The target was a DUF503 domain-containing protein from Synergistales.

Target sequence: MTGVPKIFLAITLMTIRIPSAGSLKDRRHVVKSLIDLLRKRLNVSVSDLGPDNTWDLAYIAVASVTSSAKEAESLLDAVERSVLSAEAKNGFEIINFDREVEYYGQIKG

Starting nanobody, numbered sequentially along the chain: QVQLQESGGGLVQAGGSLRLSCAVSGIIVSRANVYWYRQAPGKQRELVAIISSSGIIVYADSAKGRFTISRDNTKNTVYLQMDNLKPEDTAVYYCNARKRFTQYWGQGTQVTVSS

Modelled complex:
């Protein structure tokens, strides 16, 4: 009856375009604003993955650990909703969400 | 070749309803984020509603409670049901599909709401 409790990873990779950016400073401002928004509203880890050589493009990773697949999916829905809502106001365009729920501690047969 | 074709616009009295359609060919609509925008004469284009590829729906404040975005994957079509229409809703309505680095726009459909 004993086993390692299941844990679930909620992961998304967002690709965004920043069409009005004319410098790395413009890019940093938009990306920082989005990262701060996500961290403020949600219990997530967020990273800017670059690329560093393009002003109008950013890959942003978001991850969190949850105790169920349902919680992981709800968190990813909340991340996506927050970013979609911010898109209209904040000078970026969403290119893609690559989202995934992974789990650990389940024996696969 | 990708095409987006809006339909369902027209003239309607205030308080009435219209259902706009965005028929999509050349891409699978459920793999795109689809946006409805509108633009009144002399004004900037504004967001109305979004349905994402994962089914997340967002409404602009002006649309909440009156408009409903939906998707029929078997017809590869996105809809905007517009209820309790007001003269302020008069605009050309555009659908926009975004898939990766590419955007596609329809030609627009006119909605005119008379008082």
């Amino acid at each position: 009856m004993t086993g390692v409790p299941k844990i679930f990873l909620a992961i998304t990779l967002m690709t965004i375009r920043i069409p009005s950016a004319g410098s790395l400073k413009d890019r940093r401002h938009v990306v920082k604003s989005l990262i701060d928004l996500l961290r403020k509203r949600l219990n997530v880890s967020v990273s800017d993955l670059g690329p560093d050589n393009t002003w109008d493009l950013a890959y942003i990773a978001v991850a969190s650990v949850t105790s169920s697949a349902k919680e992981a999916e709800s968190l990813l829905d909340a991340v996506e909703r927050s970013v979609l809502s911010a898109e209209a106001k904040n000078g970026f365009e969403i290119i893609n969400f690559d989202r995934e729920v992974e789990y650990y501690g389940q024996i696969k047969g | 070749q990708v095409q987006l074709q809006e339909s369902g616009g027209g003239l309607v009295q205030a308080g009435g309803s219209l259902r706009l359609s965005c028929a999509v060919s050349g891409i699978i609509v459920s793999r795109a984020n689809v946006y409805w925008y509108r633009q009144a004469p002399g004004k900037q284009r504004e967001l109305v509603a979004i349905i994402s590829s994962s089914g997340i729906i967002v409404y602009a404040d002006s649309a909440k409670g009156r408009f409903t975005i939906s998707r029929d994957n078997t017809k590869n079509t996105v809809y905007l049901q517009m209820d309790n229409l007001k003269p302020e809703d008069t605009a050309v309505y555009y659908c926009n599909a975004r898939k990766r680095f590419t955007q596609y726009w329809g030609q627009g459909t006119q909605v005119t709401v008379s008082s």

All structures and binding outcomes described here were computed rather than measured.

## Mutant 1: Q103H

Q103, in the binder's CDR3, formed a hydrogen bond with target E93. Q103H was predicted to improve binding and became the parent sequence. Histidine kept the same bond, so the contacts alone did not explain the gain.

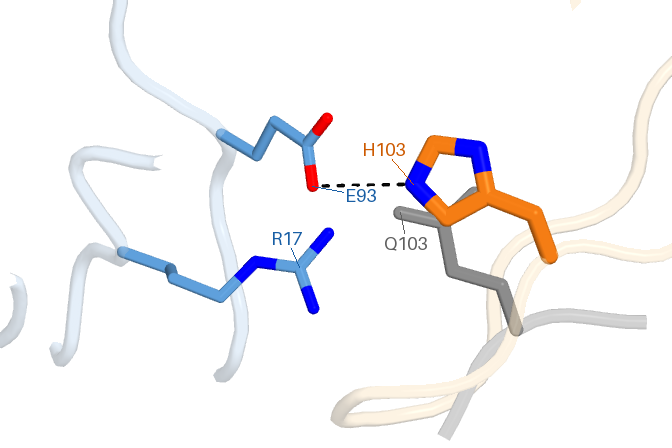
Q103H near target R17 and E93, with the old side chain gray, the new one orange and target residues blue. Here and below, any dashes link polar atoms that lie close in one sampled model; some don't hold up in repeat predictions, and the text doesn't count them.

## Mutant 2: I56L/V58G/R100I

In CDR2, I56 lay against target D77, E80, R81 and L84, and V58 against R81, L84 and S85. R100 in CDR3 grazed target I94 and I95. Owing to these substitutions, the modelled complex weakened greatly. No reliable binding arrangement emerged. Disturbed CDR2 packing was a plausible cause, although no substitution was isolated.

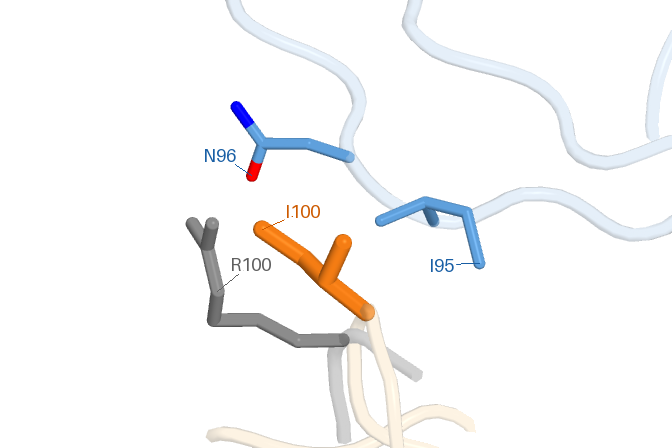
R100I near target I95 and N96, overlaid on the parent's pose.

## Mutant 3: S54V/R98G/F101S

Binder S54 hydrogen-bonded to target E80, R98 formed a salt bridge with E87, and F101 rested on target L57 and I95. With S54V/R98G/F101S, the binder was expected to bind far less tightly. It could not be placed with confidence. Each substitution removed a group used at the interface, and their effects could not be separated.

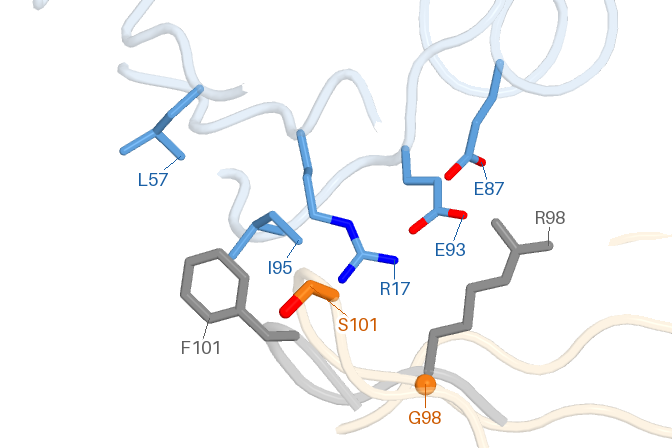
F101S and R98G near target R17, L57, E87, E93 and I95, overlaid on the parent's pose.

## Mutant 4: F101E

The ring of binder F101 made nonpolar contact with target L57 and I95. The model suggested that F101E left affinity higher than before, and the substitution was carried forward. Glutamate gave up L57 but still lay against I95 and formed a salt bridge with target R17. Pairing with this positive charge apparently outweighed the lost hydrophobic contact.

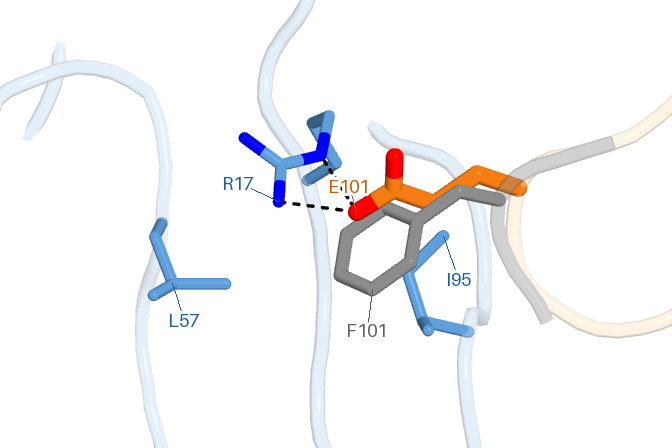
F101E with target R17, L57 and I95.

## Mutant 5: S52K/I57L/V58R

In CDR2, S52 hydrogen-bonded to target E80, I57 brushed R81, and V58 contacted R81, L84 and S85. If tested, S52K/I57L/V58R was expected to come out far behind the parent sequence. Its position on the target was uncertain. Long, charged side chains at 52 and 58 may have crowded the target helix.

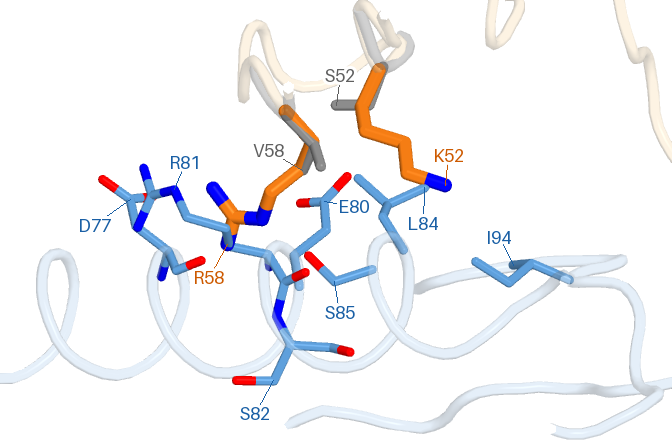
V58R and S52K near target E80, R81, L84 and S85, overlaid on the parent's pose.

## Mutant 6: I50L

I50 in CDR2 sat against target L84. I50L made no real difference to predicted binding and was not kept. Leucine maintained the contact, although binder V58 lost its own with L84. The site seemed to accept either of these similarly sized aliphatic residues.

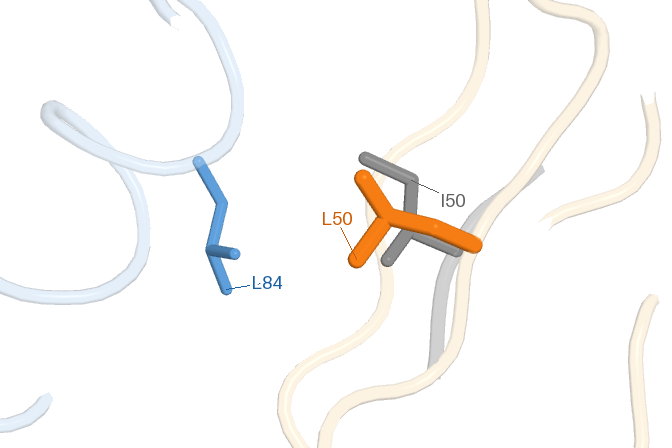
I50L with target L84.

## Mutant 7: G55S/K99E/R100M

Binder G55 in CDR2 and K99 in CDR3 had no persistent target contacts, while R100 only skimmed target I94, I95 and N96. Owing to G55S/K99E/R100M, the modelled complex strengthened, and this mutant became the parent sequence. M100 settled against N96, whereas S55 and E99 still made no lasting contact. This mutant alone could not show which substitution mattered.

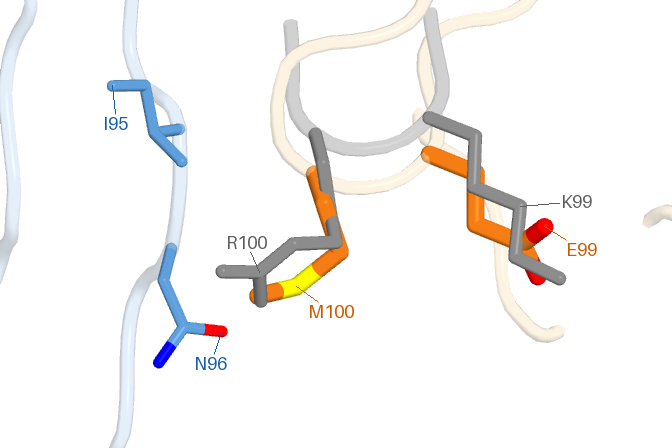
R100M and K99E near target I95 and N96.

## Mutant 8: Y35G

Y35 in CDR1 both lay against target E87 and hydrogen-bonded to it. With Y35G, the binder was expected to bind much less tightly. Glycine made no stable contact, and binder I50 also lost its contact with target L84. The tyrosine probably supported neighboring packing as well as holding E87.

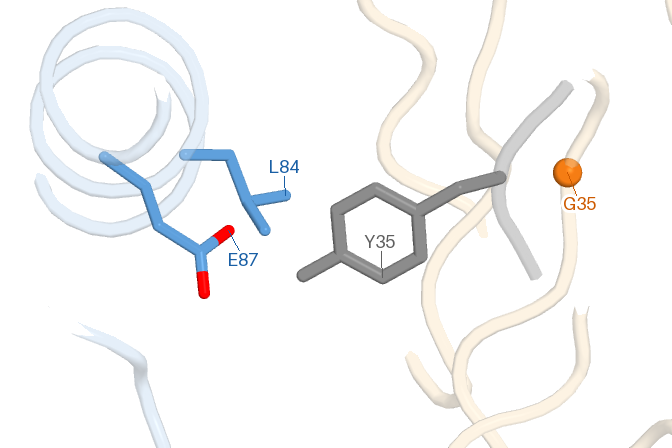
Y35G with target L84 and E87.

## Mutant 9: I56G/I57L/E101R

Binder I56 covered target D77, E80, R81 and L84, I57 grazed R81, and E101 paired with R17 while touching I95. The model suggested that I56G/I57L/E101R left affinity far lower than before. No dependable complex emerged. Removing the side chain at 56 and placing a positive charge near R17 were both plausible causes.

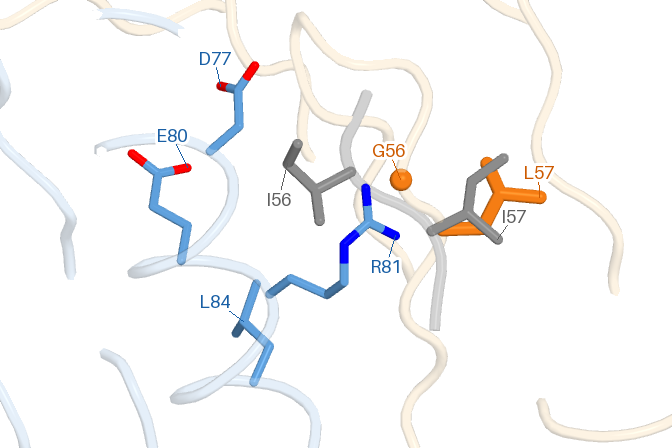
I56G and I57L near target D77, E80, R81 and L84.

## Mutant 10: M100R

Binder M100 rested on target N96. In a test, the reversion M100R was expected to come out level with the parent sequence, so methionine stayed. Arginine again only skimmed I94, I95 and N96. The gain in mutant 7 therefore probably came from G55S, K99E or both, for reasons the contacts did not reveal.

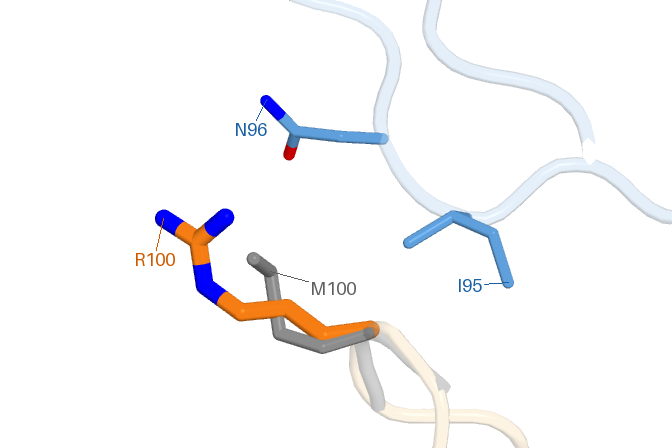
M100R with target I95 and N96.

## Mutant 11: S52Q

The hydroxyl of binder S52 formed a hydrogen bond with target E80. S52Q was predicted to impair binding severely. The binder no longer had a well-defined position. Glutamine can also donate hydrogen bonds, so its greater length was the likely problem, consistent with the lysine-containing mutant 5.

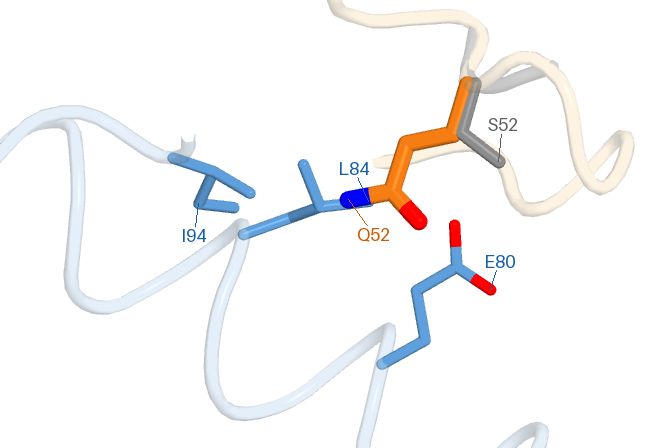
S52Q near target E80, L84 and I94, overlaid on the parent's pose.

## Mutant 12: S52R/V58F/R98E

Binder S52 bonded to target E80, V58 contacted L84 and S85, and R98 paired with E87. Owing to S52R/V58F/R98E, the modelled complex weakened sharply. Its geometry could not be predicted reliably. Added bulk in CDR2 and repulsion between binder E98 and target E87 could each have contributed.

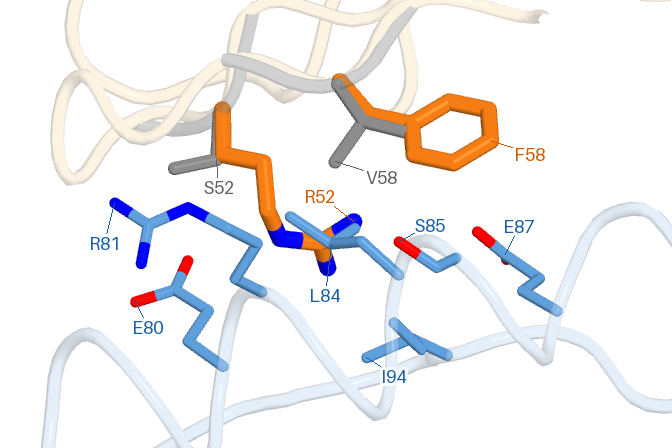
V58F and S52R near target E80, R81, L84 and S85, overlaid on the parent's pose.

## Mutant 13: E101F

Binder E101 formed a salt bridge with target R17 and lay against I95. With E101F, the binder was expected to bind less tightly. Phenylalanine contacted target L57 and I95 but lost the salt bridge. This mirrored mutant 4 and supported the inference that the charge pair was worth more than the ring's packing.

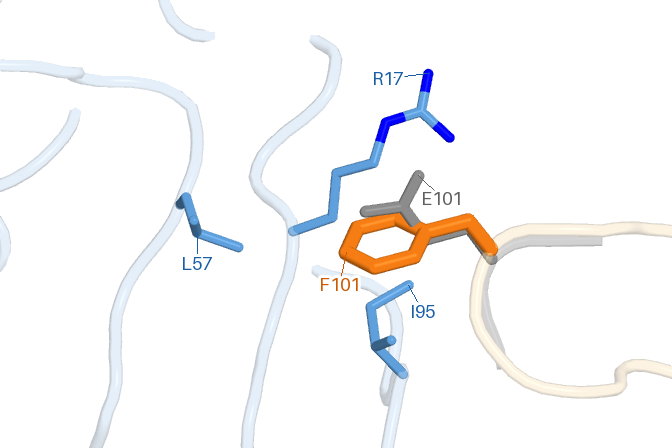
E101F with target R17, L57 and I95.

## Mutant 14: R98F

R98 in CDR3 was salt-bridged to target E87. The model suggested that R98F left affinity much lower than before. Phenylalanine lay against target I95 instead, and binder M100, E101 and H103 lost their respective contacts with N96, R17 and E93. The arginine appeared to anchor the whole loop, which may also have mattered in mutants 3 and 12.

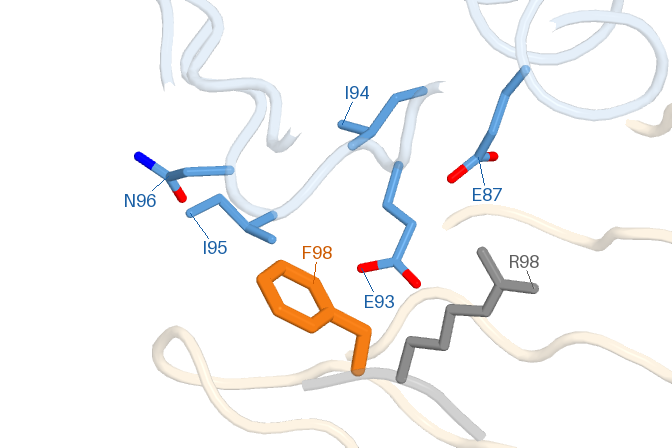
R98F with target E87, E93, I94, I95 and N96.

## Mutant 15: S54R

S54 in CDR2 hydrogen-bonded to target E80. If tested, S54R was expected to perform about as well as the parent sequence, and it was not adopted. Arginine gave up that bond and lay against target R99 despite their like charges, while binder M100 lost contact with N96. The bond from position 54 thus seemed dispensable, or was offset by the new packing.

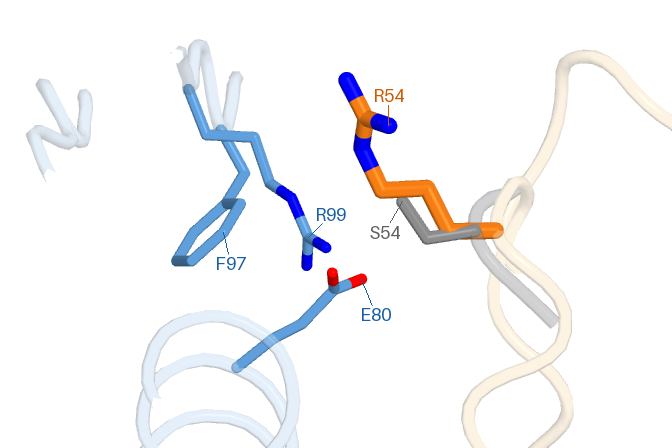
S54R with target E80, F97 and R99.

## Mutant 16: N33S

N33 in CDR1 made only marginal contact with target L84. N33S was predicted to impair binding. The shorter serine had no consistent target contact. So faint an interaction hardly explained the loss, and asparagine may also have helped shape the binder's surface.

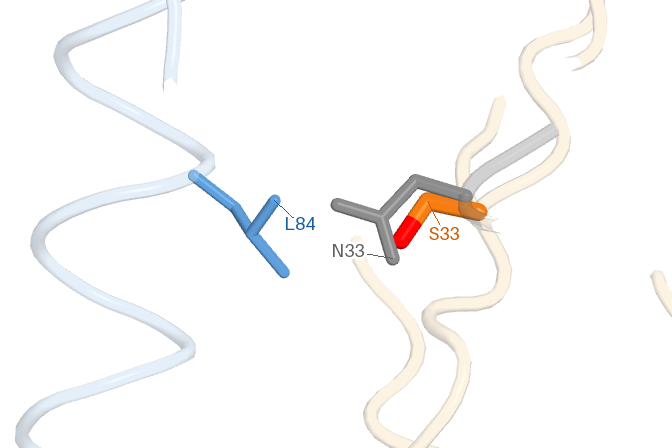
N33S with target L84.

## Mutant 17: I56K

Binder I56 lay along the target helix against D77, E80, R81 and L84. Owing to I56K, the modelled complex weakened greatly. No convincing binding arrangement remained. Despite the nearby acidic residues, this site apparently needed compact hydrophobic packing, and lysine may also have been repelled by R81. The mutants containing leucine or glycine here had also fared badly, though with other substitutions present.

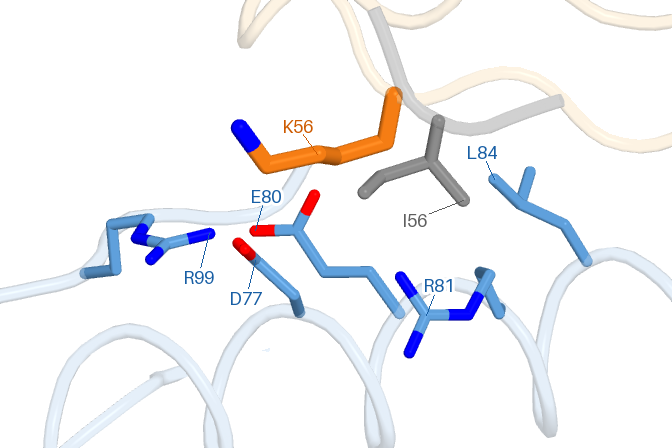
I56K with target D77, E80, R81, L84 and R99.

## Mutant 18: I57L

I57 in CDR2 brushed target R81. With I57L, the binder was expected to bind about as tightly, and the parent sequence was retained. Leucine made the same light contact, although binder M100 lost contact with target N96. The losses in mutants 5 and 9 therefore probably arose from their other substitutions.

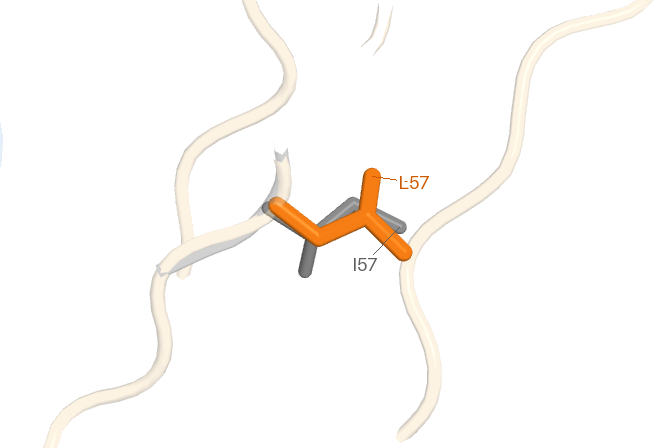
I57L, with no target residue close enough to be drawn.

## The final design

The best design was mutant 7, which carried G55S/K99E/R100M/F101E/Q103H. It was predicted to bind far better than the starting nanobody, and its interface was modelled with moderate confidence.

Final sequence: QVQLQESGGGLVQAGGSLRLSCAVSGIIVSRANVYWYRQAPGKQRELVAIISSSSIIVYADSAKGRFTISRDNTKNTVYLQMDNLKPEDTAVYYCNAREMETHYWGQGTQVTVSS

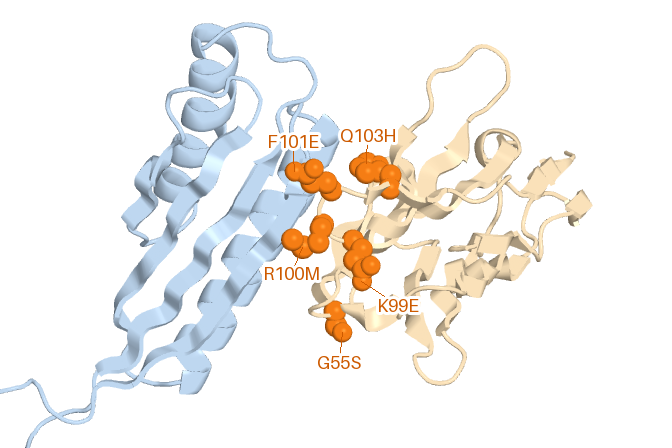
The final complex, with the target pale blue, the binder pale orange and side chains that differ from the start as orange spheres.

## What the target required

Along the target helix, the predictions favored compact hydrophobic side chains around L84: isoleucine at binder position 56 and isoleucine or leucine at 50. V58 and framework L47, which contacted target A88, completed this patch, though neither was varied alone. Target E80 was best served by a small hydrogen-bonding serine at 52, and E87 by tyrosine at 35 together with arginine at 98. Asparagine was preferred to serine at 33.

On the strand side, the predictions favored glutamate at 101, opposite target R17, and histidine at 103, opposite E93. S55 and E99 were worth keeping together, although their roles were unexplained. Positions 54, 57 and 100 tolerated the single substitutions tried.

The changes to avoid, by these predictions, were a longer side chain at 52, lysine at 56, removal of the tyrosine at 35, and exchange of the charged residue at 98 or 101 for an aromatic ring.